Mutating a minibinder against Marinomonas uridine kinase

The starting design is a 78-residue helical minibinder that rests its second and third helices against uridine kinase from Marinomonas. All structures and outcomes here are computational predictions, judged at the interface rather than measured.

Starting design: MSSRERLARRLRERFPSLSDRELEVVLDFWLFLSEADDEEEREEARRQLYRILKNFLKNSGFTDEAIEAIAEIIEEFL

Target: MASIVVFPISLSAQEEVELGTKPEPVYAKSAELFGLLINDLSQEEFERHLKNMGMSPYPSYQADTANYSLGEKGILGIRQISVQYNNYNFVKRIELHGVVENVRKRSSLGNLLSKKYGPPMAGFVREGFGRAQWRFEDGTLVELHNTTYDVTVSYRDLIPKRKSVSGEINVQALKDSL

Folding the sequences together gives this model.
């Protein structure tokens, strides 16, 4: 009589059944604002994107900074966008500034960011207060900072584009000028 | 399948000419709208967000009819 030599495998390989009951959420893997990725984002592309949305910049007191108004009522309390460019005309930092007066309004942006990016890697936002960060492998960062009445969302490109002429933007700009 | 994924699929099926960028813009605006928790904030958010989104879609070459259809689909997922 031949013996069966099949050993039962540990349940670790078969635990996929219980994992299959809930699909894994898909989170954004890079900082993104209004459908536009922040990493290596040129000034020209950002300005064109906002212009297509009907926005025009106002001058800033700082030379490398542009401001955009979202009106007095704003969007989820955000009234202003400020953008700072580096010396090579790439976006270094975008800040959304707003005023929110109650716990539910202060929570909306935190909920939005957590749904889009998942749990923050550092900090937390709870009713009315907090600072939370989402950091991505491409060197971009999103940060939310709530105080009692103010909210700031910051988008940063922490690894600035190099001075390399291999930048596709220079080639594309030359082609467009021809 | 998440609400985001179902909305994206619905938009792709109805508007196959949407670019990847345009779809991501629509999905971001849907997310902003979905996070407006109280009725007053939602009405303010709707006016501002739809104004901005419709400007974008118009400047991207969509007709008024297509833009209104996109808005109706967004509302089904709110």
């Amino acid at each position: 009589m031949a013996s069966i030599v099949v050993f039962p495998i540990s349940l670790s390989a078969q635990e996929e059944v219980e994992l299959g009951t809930k699909p894994e959420p898909v989170y954004a893997k890079s900082a993104e604002l209004f459908g536009l990725l922040i990493n290596d984002l040129s000034q020209e592309e950002f300005e064109r994107h906002l212009k297509n949305m009907g926005m025009s910049p106002y001058p800033s007191y700082q030379a490398d900074t542009a401001n955009y108004s979202l009106g007095e009522k704003g969007i989820l309390g955000i009234r202003q966008i400020s953008v700072q460019y580096n010396n090579y005309n790439f976006v270094k930092r975008i800040e959304l500034h707003g005023v929110v007066e109650n716990v539910r309004k202060r929570s909306s942006l935190g909920n939005l960011l957590s749904k889009k990016y998942g749990p923050p890697m550092a900090g937390f936002v709870r009713e009315g207060f907090g600072r939370a960060q989402w950091r991505f492998e491409d060197g971009t960062l999103v940060e939310l900072h709530n105080t009692t009445y103010d909210v700031t969302v910051s988008y940063r490109d922490l690894i600035p584009k190099r001075k390399s002429v291999s930048g596709e933007i220079n080639v594309q700009a030359l082609k467009d000028s021809l | 399948m998440s609400s985001r994924e179902r909305l994206a699929r619905r938009l792709r099926e109805r508007f196959p000419s949407l670019s990847d960028r345009e779809l991501e813009v629509v999905l971001d605006f849907w997310l902003f709208l979905s996070e407006a928790d109280d009725e007053e904030e939602r009405e303010e958010a709707r006016r501002q967000l739809y104004r901005i989104l419709k400007n974008f879609l118009k400047n991207s070459g969509f007709t008024d009819e297509a833009i209104e259809a996109i808005a109706e689909i967004i509302e089904e997922f709110l």

On binder helix 2, Val25, Phe29, Leu31 and Phe32 cover a hydrophobic surface formed by target Phe34, Met53, Ile75, Leu76 and Leu112. Binder Asp28 hydrogen-bonds to the backbone of target Phe34 and Gly35 and forms a salt bridge with Lys116. Helix 3 runs past target Ile75 toward Met53 and Asn52. Each variant is made from the best design so far, and only improvements carry forward.

1. Problem: Would R21S with F32I likely compromise the binder's hold on the target? Solution: Unlikely; the predicted hold stays about the same. In helix 2, Ser21 gives up arginine's salt bridge to target Glu45, while Ile32 loses target Phe34 and Ile75 but keeps Leu76 and Leu112. Both that salt bridge and the aromatic ring seem dispensable in this pairing.

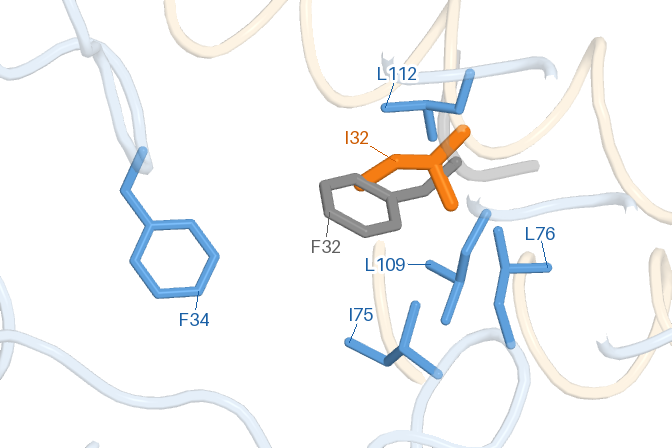
F32I beside target Phe34, Ile75, Leu76 and Leu112, with the old side chain gray, the new one orange and target residues blue. Throughout, dashed lines are the polar contacts of just the one model drawn; the description keeps to bonds found in a majority of the models.

2. Problem: Would V25I with F32Y bind any differently from the starting design? Solution: Yes, far more weakly, by prediction. Binder residue 25 shifts from target Met53 to Gly35, and Tyr32 keeps target Phe34 and Leu112 but loses Ile75 and Leu76. Since phenylalanine and isoleucine both reach Leu76, the hydroxyl may suit this greasy patch poorly, though V25I could also be responsible.

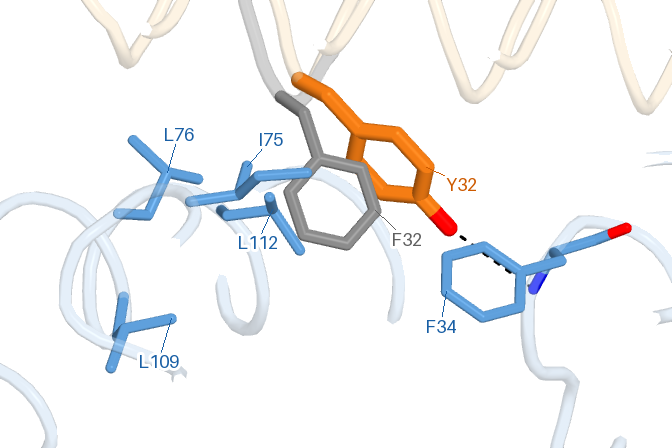
F32Y beside target Phe34, Ile75, Leu76 and Leu112.

3. Problem: Would you keep or drop the variant with L49Q and F56E? Solution: Drop it; predicted binding suffers badly. In helix 3, Leu49 normally lies against target Ile75, and Phe56 against target His49 and Met53. The variant cannot be placed reliably, so its contacts are unknown, but making two hydrophobic contact residues polar plausibly undermines the helix's grip.

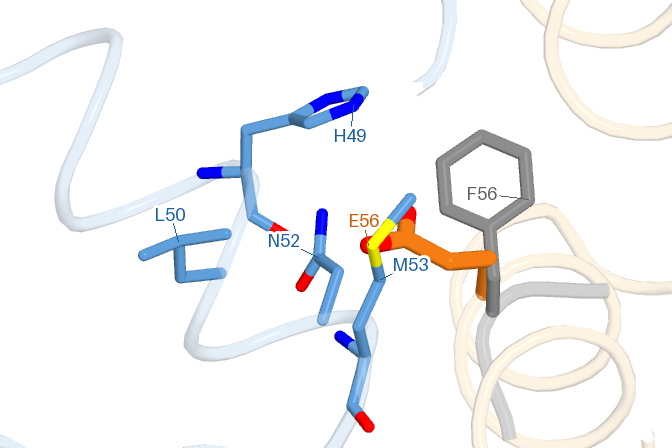
F56E, overlaid on the earlier design's pose, near target His49, Asn52 and Met53.

4. Problem: Rank D28Y with F29V against the starting design: which binds more strongly? Solution: The starting design, by a wide predicted margin. Binder Tyr28 leans on target Leu33 and Phe34 but lacks aspartate's hydrogen bonds and salt bridge. The smaller Val29 leaves target Phe34 and Met53 and finds no lasting partner. Either loss could explain the drop.

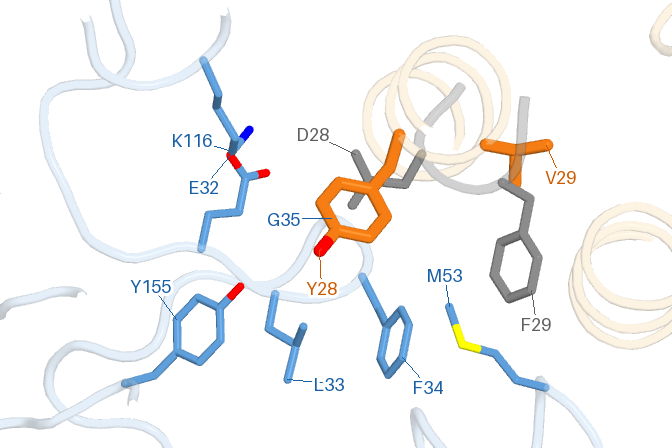
D28Y and F29V near target Leu33, Phe34, Gly35, Met53 and Lys116.

5. Problem: Is it true that N55S with F56Y would leave binding unaffected? Solution: No, predicted binding rises, and this becomes the best design so far. In helix 3, Ser55 still touches target Met53 and adds a hydrogen bond to the Asn52 backbone. Tyr56 preserves phenylalanine's contacts with target His49, Asn52 and Met53. The added bond may help, but neither mutation is tested alone.

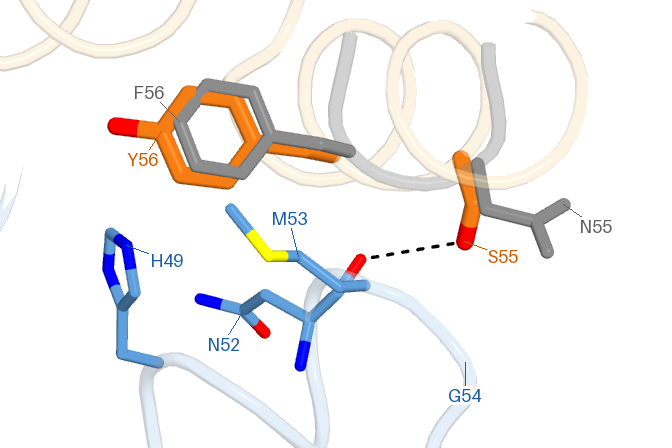
N55S and F56Y beside target His49, Asn52, Met53 and Gly54.

6. Problem: Suppose D28V and L31I were present. Would this be a poorer binder? Solution: Yes, it is predicted to be much poorer. Binder Val28 only grazes target Gly35, and its side chain can neither accept hydrogen bonds nor pair with a lysine. Ile31 retains target Leu112 but loses Lys115 and Lys116. Removing the carboxylate is again a suspect, although two β-branched residues may also strain helix 2.

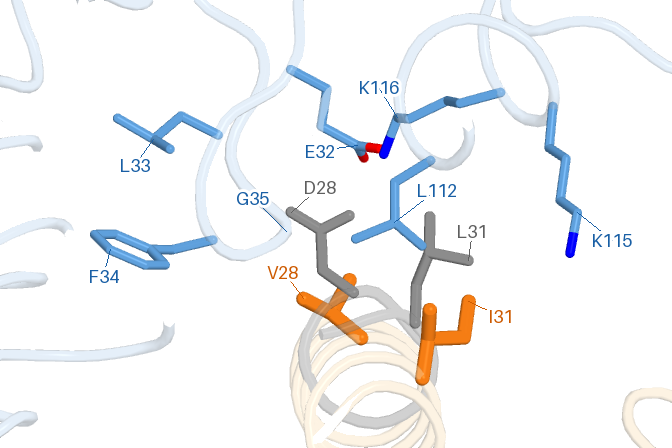
D28V and L31I near target Phe34, Gly35, Leu112, Lys115 and Lys116.

7. Problem: Would L31F with D37Q likely compromise the binder's hold? Solution: Yes, the modelled hold weakens. Binder Phe31 meets the same target residues as leucine, while loop residue 37 moves from target Arg104 to Ser108. Elsewhere, binder Val25 loses target Met53, Phe32 loses target Phe34, and Glu35 loses its backbone hydrogen bond to target Ser108. The bulkier ring or the altered loop may nudge helix 2 out of position.

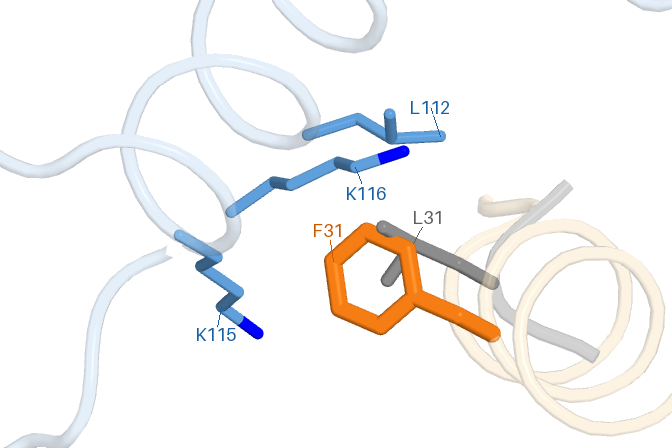
L31F against target Leu112, Lys115 and Lys116.

8. Problem: Would F29K with N59L bind any differently from the best design so far? Solution: Yes, it is expected to bind far more weakly. No dependable bound arrangement emerges, leaving only the old contacts as clues. Lys29 brings a charge to where phenylalanine covers target Phe34 and Met53, and the Leu59 side chain cannot reproduce asparagine's hydrogen bond to the target Asn52 backbone. Both changes could be costly.

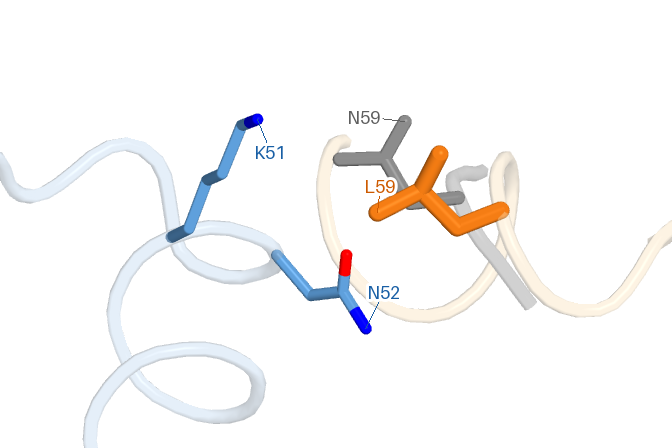
N59L, overlaid on the earlier design's pose, near target Lys51 and Asn52.

9. Problem: Would you keep or drop the variant with F29G and Y56L? Solution: Drop it; computed binding falls sharply. The mutations remove two binder rings that touch target Met53, one also meeting Phe34 and the other His49. The variant's placement is uncertain, but glycine probably leaves a gap and loosens helix 2, while leucine offers less surface than tyrosine.

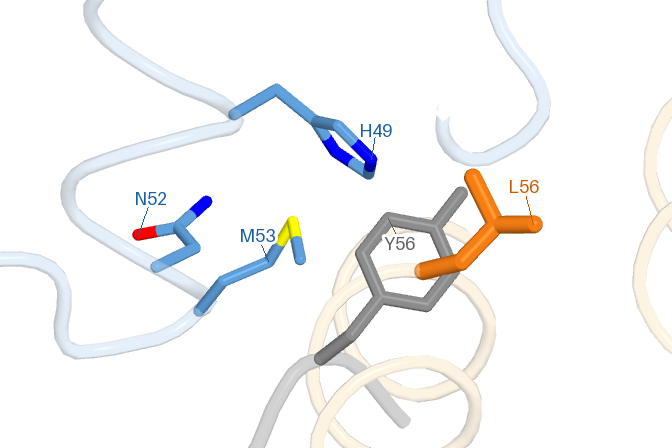
Y56L near target His49, Asn52 and Met53.

10. Problem: Rank L31W with I52W against the best design so far: which binds more strongly? Solution: The best design so far is predicted to be much stronger. Its Leu31 fits against target Leu112, Lys115 and Lys116, and its Ile52 against target Met53 and Met55. The variant settles into no trustworthy pose, perhaps because tryptophan is too large for one or both sites.

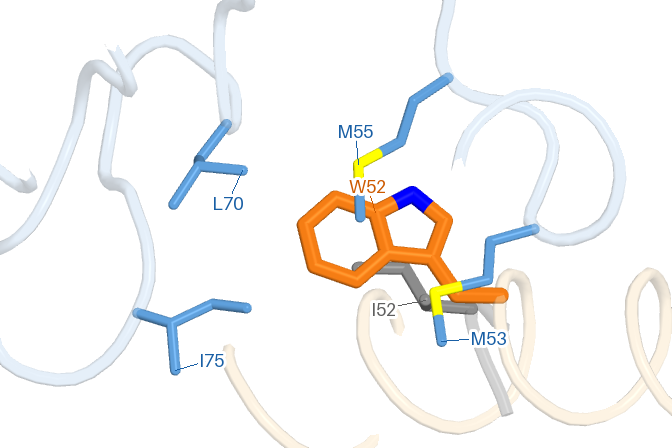
I52W near target Met53, Met55, Leu70 and Ile75.

11. Problem: Is it true that E35S with Q48I would leave binding unaffected? Solution: No, predicted binding rises, and both mutations carry forward. Binder Ser35 sheds glutamate's salt bridge to target Lys115 and some packing, but keeps Ser108 and Leu112. Binder Asp37 and Glu41 gain hydrogen bonds to that same serine. Ile48 gives up a hydrogen bond to the target Leu70 backbone and covers Gly74 as well as Ile75. A smaller residue 35 may let the neighboring loop settle, and isoleucine may better suit its nonpolar neighbor, but their contributions cannot be separated.

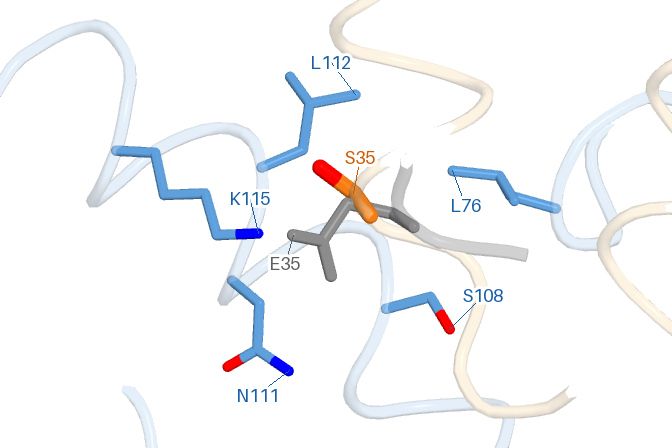
E35S near target Leu76, Ser108, Asn111, Leu112 and Lys115.

12. Problem: Suppose F29W and A45V were present. Would this be a poorer binder? Solution: Yes, a far poorer one in the prediction. Binder Trp29 keeps target Phe34 and Met53 and adds Ile75. Val45 presses on target Ile75 and Leu76, where alanine only brushes the surface, and binder Asp37 loses its backbone hydrogen bond to target Ser108. These contacts do not readily explain so large a drop; crowding around target Ile75 is one possibility.

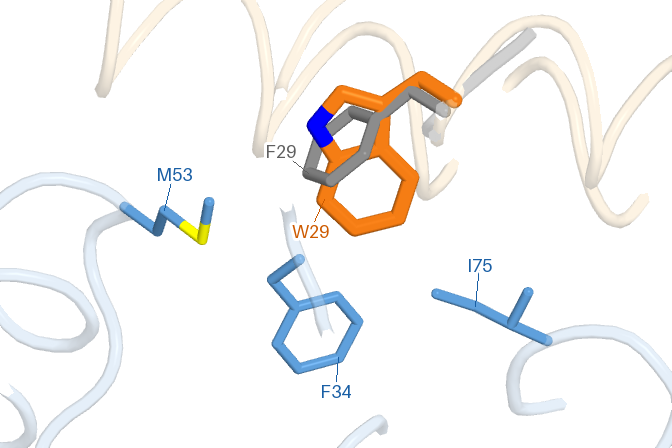
F29W beside target Phe34, Met53 and Ile75.

13. Problem: Would E24R with D37T likely compromise the binder's hold? Solution: Unlikely; the computed hold is about the same. Binder Arg24 replaces a like-charge encounter with target Glu32 by a salt bridge and hydrogen-bonds to the Gly35 backbone. Thr37 touches target Arg104 and Ser108 but loses aspartate's salt bridge and backbone hydrogen bond to them. Gain and loss may cancel, or both may matter little.

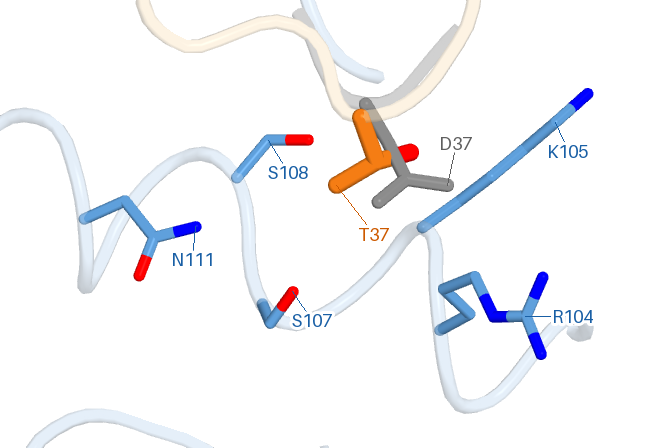
D37T near target Arg104, Lys105 and Ser108.

14. Problem: Would S55N with S60Q bind any differently from the best design so far? Solution: No, essentially no differently, by prediction. The restored binder Asn55 hydrogen-bonds to the target backbone at Met53 instead of Asn52 and Gly54. Gln60 merely skims target Asn52, where serine has no consistent contact. Either small polar residue seems workable at binder position 55, perhaps because both can reach this stretch of backbone.

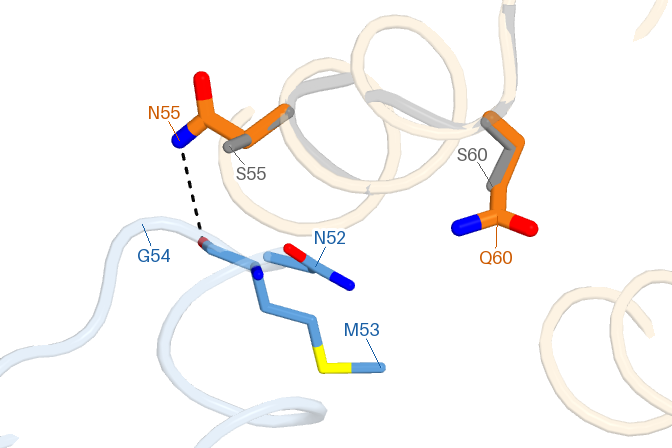
S55N and S60Q near target Asn52, Met53 and Gly54.

15. Problem: Would you keep or drop the variant with D28L and A36L? Solution: Drop it; predicted binding suffers greatly, and the bound pose is unresolved. Binder Leu28 cannot supply aspartate's polar bonds to target Phe34, Gly35 and Lys116. Leu36 adds bulk in the loop, where alanine lightly meets target Leu76 and Ser108. Losing Asp28 is a likely cause, given its other replacements, though each comes with a second mutation.

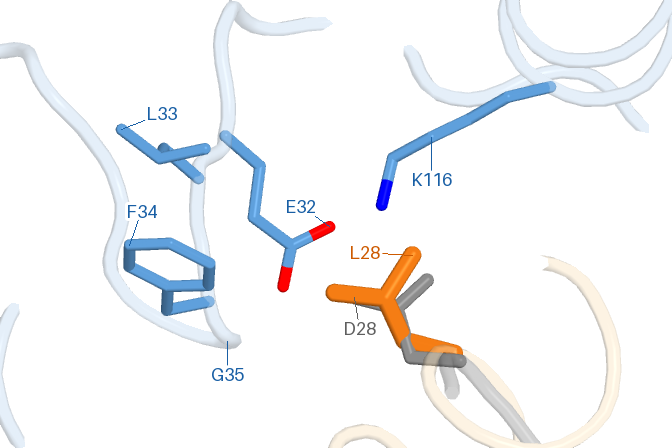
D28L near target Glu32, Phe34, Gly35 and Lys116.

The best design overall is variant 11, which carries E35S, Q48I, N55S and F56Y. It is predicted to bind far better than the starting design, with a confidently modelled interface.

Final design: MSSRERLARRLRERFPSLSDRELEVVLDFWLFLSSADDEEEREEARRILYRILKSYLKNSGFTDEAIEAIAEIIEEFL

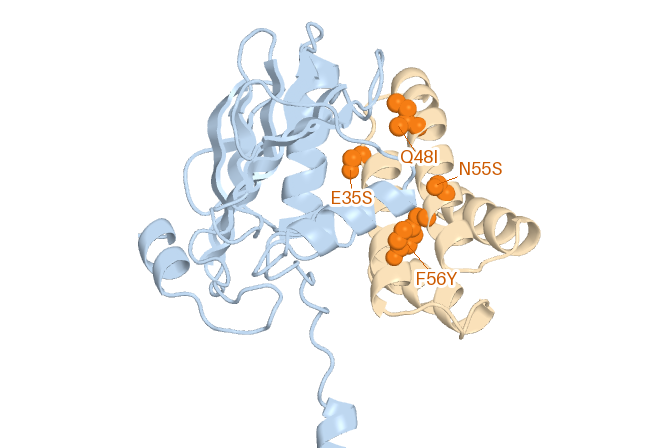
The final complex, with the target pale blue, the binder pale orange and the side chains from E35S, Q48I, N55S and F56Y as orange spheres.

For this target, the predictions favor a closely fitted hydrophobic face edged with hydrogen bonds, although paired mutations leave each position's role an inference. On binder helix 2, they favor Asp28 against the target backbone and Lys116, Phe29 over target Phe34 and Met53, leucine at 31, and phenylalanine or isoleucine at 32. On helix 3, they favor aliphatic residues at 49 and 52, a small hydrogen-bonding residue at 55 and an aromatic ring at 56. Binder Ser35 and Ile48 are favored as a pair, while the salt bridges from binder positions 21, 24, 35 and 37 appear negotiable. The predictions argue against replacing binder Asp28 with a hydrophobic or aromatic residue, shrinking Phe29, putting charges into the hydrophobic face, or enlarging its side chains to tryptophan.